Interviewer: Which surface of the target does the binder cover?

Designer: A patch of helices and neighbouring loops, mixing hydrophobic and acidic side chains, on a HigA family addiction module antidote protein from Pseudomonadota. The 76-residue minibinder meets it mainly through its second and third helices. All structures and binding outcomes here are computed, and none is measured.

Interviewer: The target sequence is: MSLVTHPSHPGEVLMELYLLPLEMSMITLAKRLDVPRTRIERLVRGQTALSADTAMRLAAFFETTPEFWMNLQRAWDLACVRETVDLSGIRPLEKKLGQAVEPPPMLGAIQAN

The starting binder is: MSKEEILKKAYENLLKYAEKNKNISEALKKEIKQNIGKFDILEEALKKGEDKRAERLFEMLYNIGEYLVEQVKKQQ

The predicted pose of the binder on its target:
């Protein structure tokens, strides 16, 4: 079984998992979300990012969380950057921030028992 | 079991876990339920022999599932 390594654009998720099963047109969705039709068309075609404004509107209409939609966009953005970015010149920070003692795996009360 | 059946079962188990845990919000449980329902779309694509579309649908549901597990872990 191959690993799933290529997330879909949020617009493809919107089309495949919402619009097509509901037989809802992009025009109808745009009217219901109170946005220009071209915003939905570009999103579905993968030409533009799903904005936080659109995520809030989709969440209200489809009764999801807005974080659901923003996570799709986050995964897409990171996948795209991973394919092109060159990180070989960046070295990890040599000092630990905070230098705090690692918290125990469980609350200290369990370990004190 | 096929990979699709295994993934659907993992969603169903996640819902059962979430329903037993008082810390898990109703919104998150509803979101898990909604996405279990999306497996009908994947199953139909498989029946029609739309193999390339079915693979993309599987990838969508797999990545959504990872997100949902992460959200349950944060709330528990």
């Amino acid at each position: 079984m191959s690993l799933v390594t290529h997330p879909s654009h949020p617009g493809e998720v919107l089309m495949e998992l919402y619009l097509l099963p509901l037989e809802m047109s992009m025009i109808t969705l745009a009217k219901r979300l109170d946005v220009p039709r071209t915003r939905i068309e570009r999103l579905v075609r993968g030409q533009t990012a799903l904005s936080a404004d659109t995520a809030m509107r989709l969440a209200a209409f489809f009764e999801t969380t807005p974080e659901f939609w923003m996570n799709l966009q986050r995964a897409w953005d990171l996948a795209c950057v991973r394919e092109t970015v060159d990180l070989s010149g960046i070295r990890p920070l040599e000092k630990k921030l905070g230098q705090a003692v690692e918290p125990p795996p469980m609350l200290g009360a369990i370990q004190a028992n | 079991m096929s990979k699709e059946e295994i993934l659907k079962k993992a969603y169903e188990n996640l819902l059962k876990y979430a329903e037993k845990n008082k810390n898990i919000s109703e919104a998150l449980k509803k979101e898990i339920k909604q996405n279990i329902g999306k497996f009908d779309i994947l199953e139909e694509a498989l029946k029609k022999g739309e193999d390339k579309r079915a693979e993309r649908l599987f990838e969508m549901l797999y990545n959504i599932g990872e997100y949902l597990v992460e959200q349950v872990k944060k709330q528990q």

Each mutant is compared with the baseline, the best design so far. What happens on swapping binder glutamate 31 to tyrosine and leucine 57 to glutamine?

Designer: The modelled interface deteriorates sharply. Binder Glu31, in helix 2, originally hydrogen-bonds to target Thr65 and rests against Phe68, while binder Leu57, in helix 3, meets target Glu16. The mutant cannot be placed reliably, so its contacts offer no explanation.

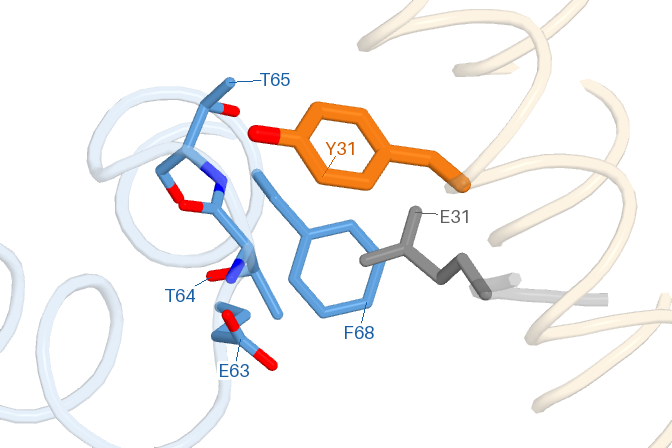
Glutamate 31 to tyrosine near target Thr65 and Phe68, with the old side chain gray, the new one orange and target residues blue. Dashes in these pictures mark polar contacts in a single prediction; a bond that most other predictions lack is treated as absent in the text.

Interviewer: What about leucine 57 to methionine with glutamate 59 to alanine?

Designer: That pair is predicted to diminish binding. Binder Met57 only grazes target Glu16 and Leu17, and position 59 loses its faint contact with target Val4 and His6. The binder also shifts, and neither swap can be blamed alone.

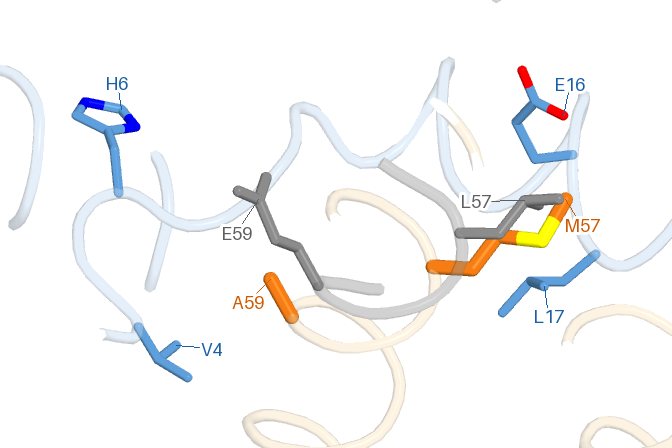
Leucine 57 to methionine and glutamate 59 to alanine, with target Val4, His6, Glu16 and Leu17.

Interviewer: In helix 2, lysine 30 to glutamate and isoleucine 41 to leucine?

Designer: Predicted binding diminishes greatly. Binder Lys30's salt bridge to target Glu63 disappears, and the new acid may be repelled. Binder Leu41 still meets target Leu17 and Pro21, though its different branching could also matter.

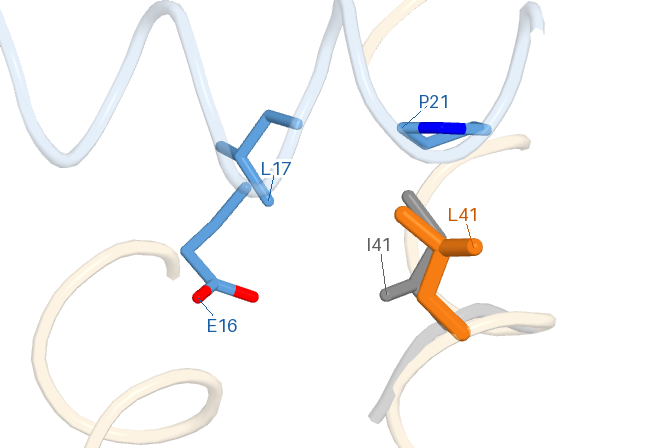
Isoleucine 41 to leucine, beside target Leu17 and Pro21.

Interviewer: In helix 3, arginine 53 to lysine and arginine 56 to asparagine?

Designer: The modelled interface deteriorates badly. The binder's arginines form salt bridges with target Glu16 and Glu12, respectively. In the shifted mutant, lysine hardly reaches Glu16 and asparagine offers Glu12 only a hydrogen bond, suggesting that these acids favor long, positive partners.

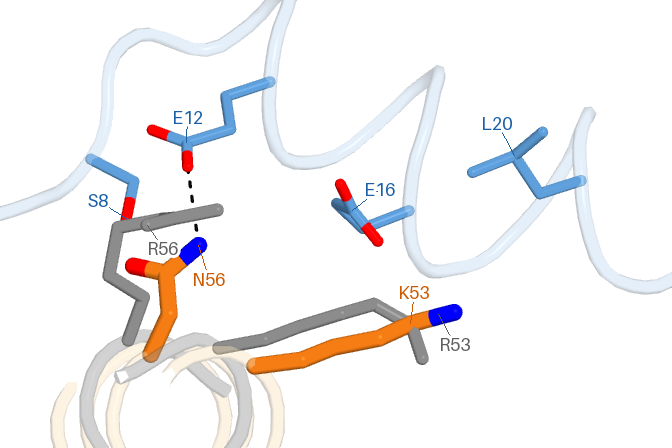
Arginine 53 to lysine and arginine 56 to asparagine, near target Glu12 and Glu16.

Interviewer: And lysine 38 to proline with methionine 60 to threonine?

Designer: They are predicted to diminish binding severely. Binder Lys38 normally hydrogen-bonds to the backbone of target Leu17, and binder Met60 stretches across target Ser8, Glu12, Val13, Glu16 and Leu17. No dependable pose emerges afterwards. Proline may disrupt helix 2, and threonine has less reach than methionine.

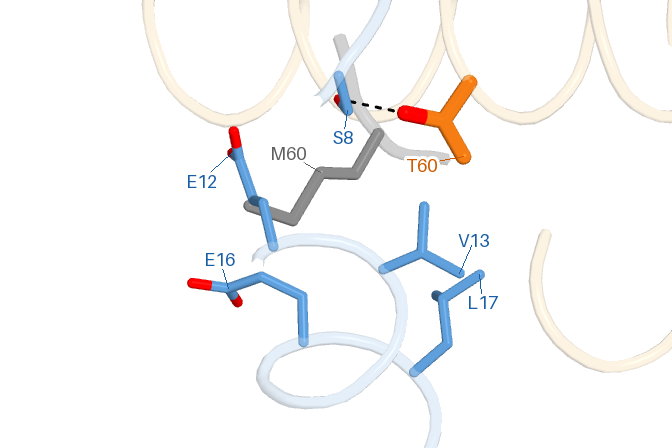
Methionine 60 to threonine, with target Glu12, Val13, Glu16 and Leu17.

Interviewer: How does tyrosine 67 to leucine fare?

Designer: The modelled interface improves, and this mutant becomes the baseline. The helix 3 tyrosine contacts target Phe68 and Asn71, hydrogen-bonding to the Phe68 backbone. Leucine gives up that bond and settles against target Asn71, Leu72 and Ala75, a largely nonpolar patch that probably suits a compact aliphatic side chain. Binder Arg56 also gains a hydrogen bond to the backbone of target Pro7.

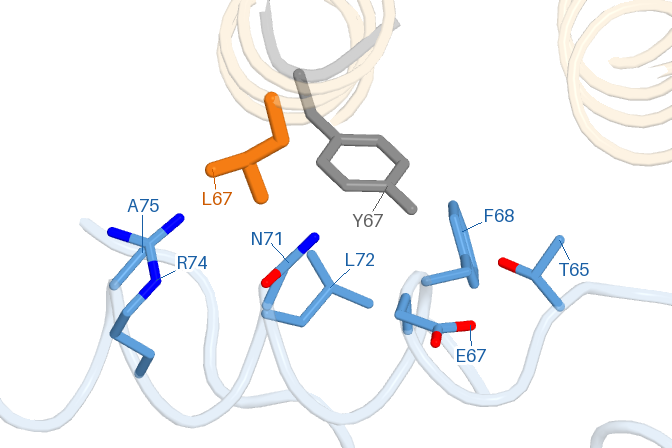
Tyrosine 67 to leucine, among target Phe68, Asn71, Leu72 and Ala75.

Interviewer: On that baseline, alanine 27 to valine and glutamine 34 to arginine?

Designer: Predicted binding diminishes. In helix 2, binder Val27 makes fuller contact with target Thr65, and binder Arg34 keeps glutamine's bond to the target Glu63 backbone. However, binder Lys30 loses its salt bridge to that glutamate, which may contribute.

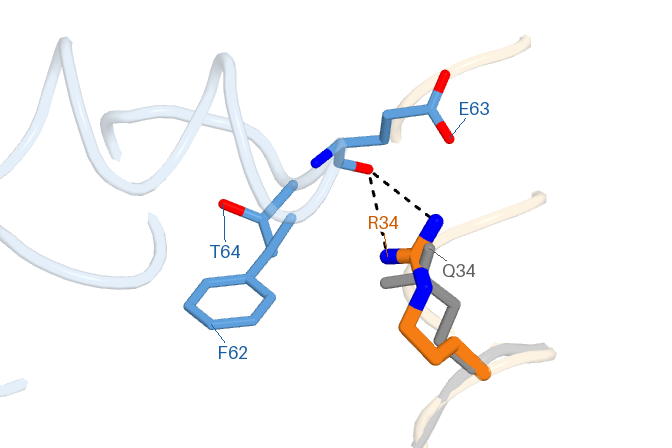
Glutamine 34 to arginine near target Glu63, with the old binder laid onto the new pose.

Interviewer: What of glutamate 31 to glutamine with lysine 38 to valine?

Designer: The modelled interface deteriorates steeply. Binder Gln31 still bonds to target Thr65 but no longer to its backbone. Binder Val38 touches target Leu17, yet its side chain cannot donate lysine's hydrogen bond. Either lost backbone bond could be responsible.

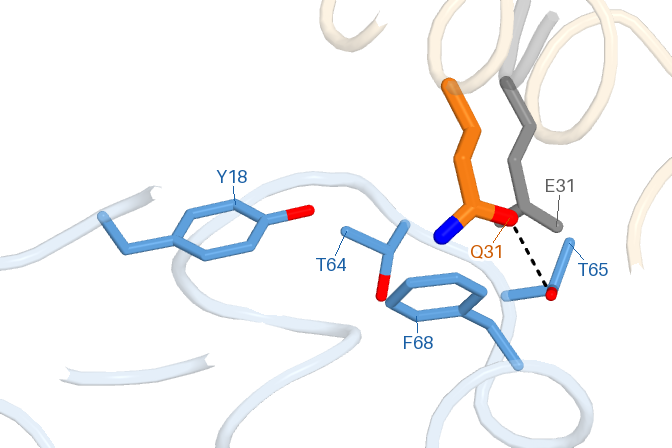
Glutamate 31 to glutamine, with target Thr64, Thr65 and Phe68.

Interviewer: Tyrosine 62 to glutamate, in helix 3?

Designer: Predicted binding is essentially unchanged, so the baseline stays. The tyrosine lies against target Leu3 and Thr5, whereas glutamate finds no lasting partner. This contact with the target's N-terminal loop appears dispensable.

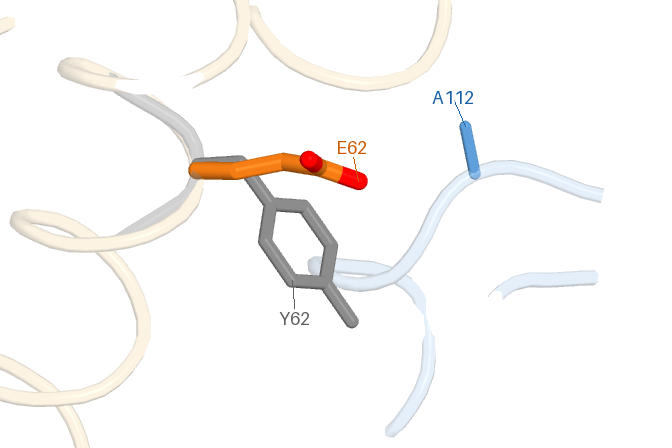
Tyrosine 62 to glutamate, with target Ala112 drawn and the old binder laid onto the new pose.

Interviewer: Suppose we swap lysine 38 to arginine and asparagine 63 to glutamine?

Designer: That is predicted to diminish binding greatly. Binder Arg38 preserves the bond to target Leu17. In helix 3, position 63 trades hydrogen bonds with target Thr5 and His6 for contact with Pro7 and a bond to the Ser8 backbone. The longer amide may fit this loop poorly, but its effect is not isolated.

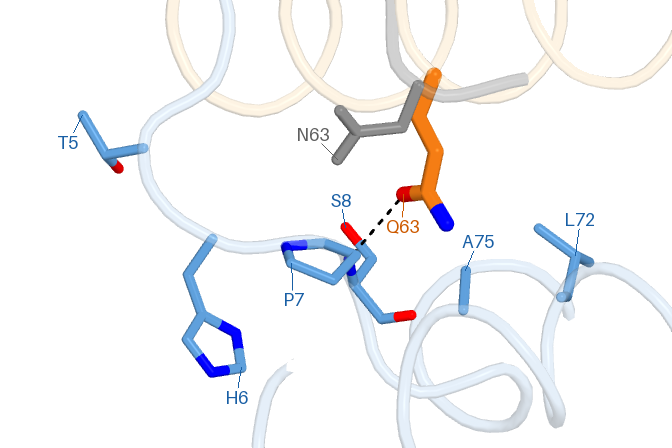
Asparagine 63 to glutamine, beside target Thr5, His6, Pro7 and Ser8.

Interviewer: And glutamate 31 to aspartate with methionine 60 to glutamine?

Designer: The modelled interface comes out about even, and neither swap is kept. Although the pose shifts, binder Asp31 retains glutamate's hydrogen bonds to target Thr65, so a shorter acid may suffice. Binder Gln60 keeps target Val13 and reaches Ser8, but leaves Glu12 and Glu16.

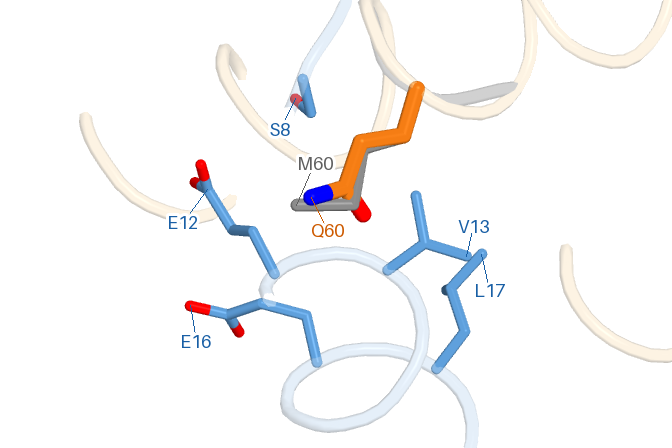
Methionine 60 to glutamine near target Ser8 and Val13, with the old binder laid onto the new pose.

Interviewer: What does isoleucine 64 to proline do?

Designer: The modelled interface deteriorates drastically. Binder Ile64 sits against target Phe68, and the mutant has no trustworthy placement. Proline lacks the backbone hydrogen that a helix needs, so it probably distorts helix 3.

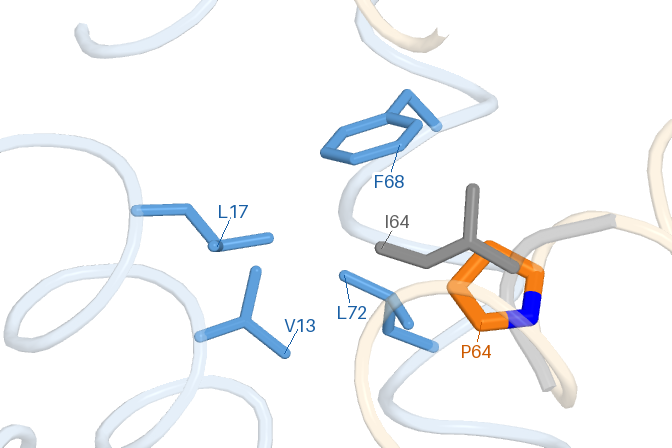
Isoleucine 64 to proline near target Phe68, with the mutant laid onto the earlier design's pose.

Interviewer: Arginine 56 to valine?

Designer: Expected binding diminishes sharply. Arginine bonds to the backbone of target His6 and Pro7 and pairs with the charge of Glu12. Valine, in a shifted pose, merely leans on target Glu12, Val13 and Glu16. Nonpolar contact apparently cannot replace those polar interactions.

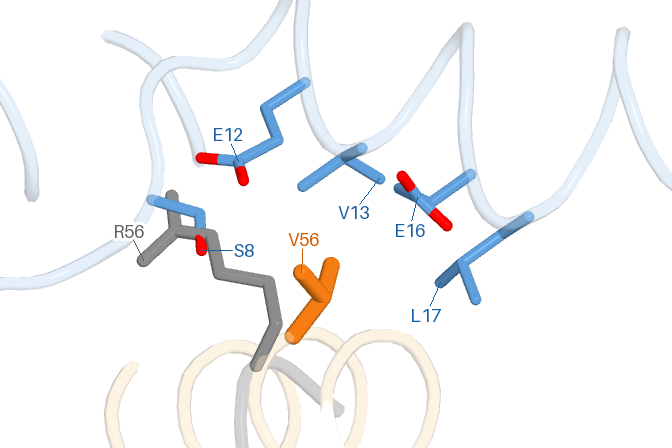
Arginine 56 to valine near target Glu12, Val13 and Glu16, with the old binder laid onto the new pose.

Interviewer: How about methionine 60 to isoleucine and glycine 65 to phenylalanine?

Designer: Together they are predicted to boost binding, and both join the baseline. Binder Ile60 keeps target Glu12 and Glu16 while exchanging Val13 for Leu17. Binder position 65 has no stable target contact before or after, though replacing flexible glycine may steady helix 3. Either swap could supply the gain.

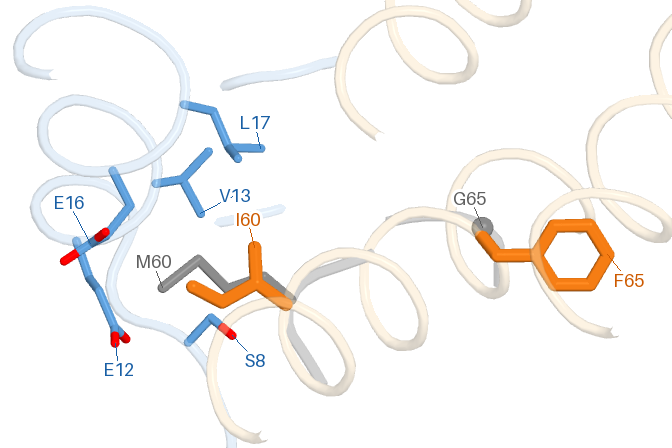
Methionine 60 to isoleucine and glycine 65 to phenylalanine, with target Glu12, Val13, Glu16 and Leu17.

Interviewer: From there, leucine 61 to asparagine and asparagine 63 to phenylalanine?

Designer: The modelled interface deteriorates. Binder position 61 only brushes target Leu17 either way. Binder Phe63 touches target Pro7, Ser8, Leu72 and Ala75, but forfeits hydrogen bonds to Thr5, His6 and Ser8. That trade may be unfavorable, or a polar residue at 61 may unsettle the binder's fold.

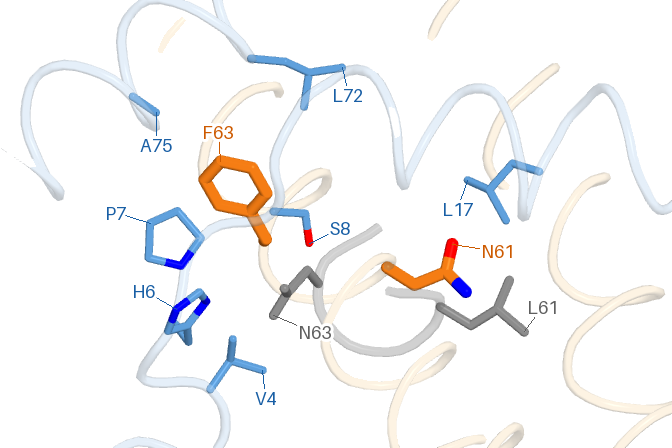
Leucine 61 to asparagine and asparagine 63 to phenylalanine, with target Pro7, Ser8, Leu17 and Leu72.

Interviewer: What happens with lysine 38 to asparagine?

Designer: This swap alone is predicted to diminish binding greatly. Asparagine still touches target Leu17 but loses the bond to its backbone and the contact with target Tyr18. It is probably too short to do lysine's job.

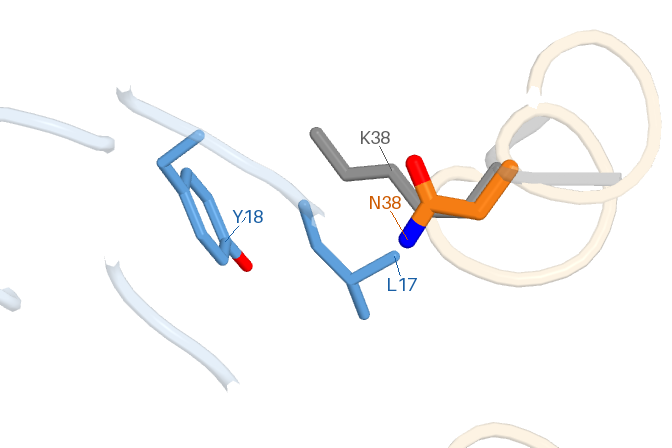
Lysine 38 to asparagine, beside target Leu17 and Tyr18.

Interviewer: And isoleucine 41 to methionine?

Designer: The modelled interface deteriorates severely. Both side chains meet target Leu17 and Pro21, so the contacts do not explain it. A preference for isoleucine's shape would fit both this and the earlier mutant carrying leucine here.

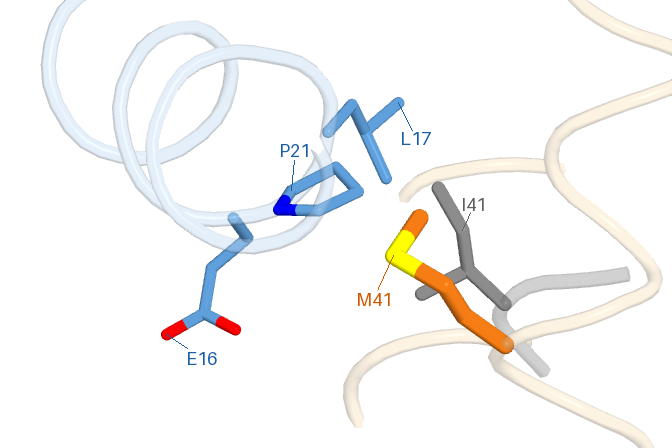
Isoleucine 41 to methionine, beside target Leu17 and Pro21.

Interviewer: Lysine 30 to leucine?

Designer: Predicted binding holds level, and the baseline stands. In this baseline, binder Lys30 only skims target Glu63, and leucine does likewise, so there seems to be little to lose.

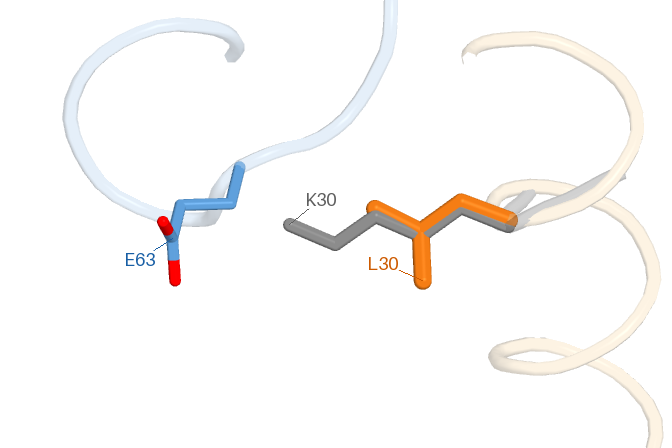
Lysine 30 to leucine, near target Glu63.

Interviewer: What about glutamate 59 to asparagine with tyrosine 62 to serine?

Designer: The modelled interface is about as good as before, and neither swap is adopted. Binder Asn59 keeps contact with target Thr5 and adds hydrogen bonds to His6 and Ser8. Binder Ser62 gives up tyrosine's contacts with target Met1, Ser2, Leu3 and Thr5. The effects may cancel, or both may be small.

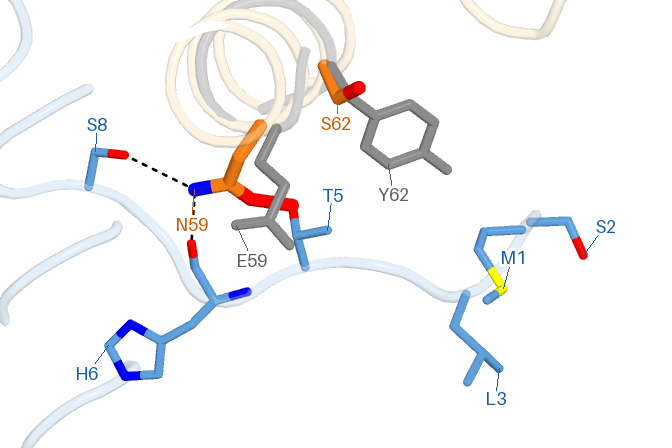
Glutamate 59 to asparagine and tyrosine 62 to serine, with target Met1, Leu3, Thr5, His6 and Ser8.

Interviewer: Which design is best overall?

Designer: The one combining tyrosine 67 to leucine, methionine 60 to isoleucine and glycine 65 to phenylalanine. Its interface is modelled confidently and improves greatly on the start.

Its sequence is: MSKEEILKKAYENLLKYAEKNKNISEALKKEIKQNIGKFDILEEALKKGEDKRAERLFEILYNIFELLVEQVKKQQ

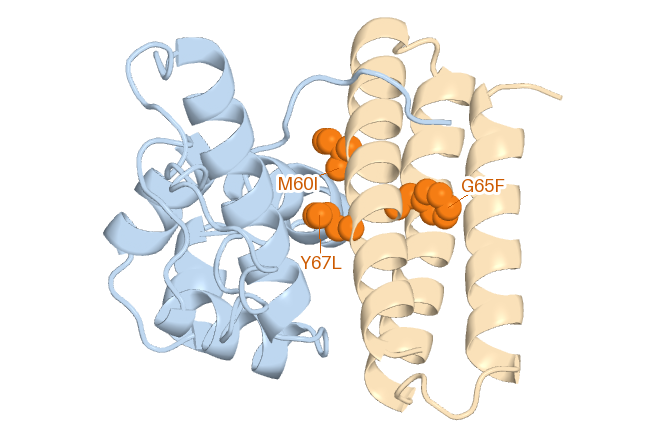
The whole final complex, with the target pale blue, the binder pale orange and side chains that differ from the start as orange spheres.

Interviewer: So what does this target want from a binder?

Designer: The predictions favor hydrophobic contacts flanked by precise polar ones. On the nonpolar side, that means binder Ile41 against target Leu17 and Pro21, binder Ile64 against target Phe68, and binder Leu67 against target Leu72 and Ala75. Binder Ile60 and Phe65 are supported only as a pair.

The clearest polar anchors are binder Lys38, reaching the target Leu17 backbone, and binder Arg56, pairing with target Glu12. Combined swaps also point, less firmly, to an arginine at 53 for target Glu16, an acid at 31 for target Thr65, and an asparagine at 63 for the target loop from Thr5 to Ser8.

Binder position 62 appears tolerant, and 30 accepts leucine. The predictions argue against prolines in the contacting helices, short side chains at 38 or 56, and assuming that a similar hydrophobic residue can stand in for isoleucine at 41.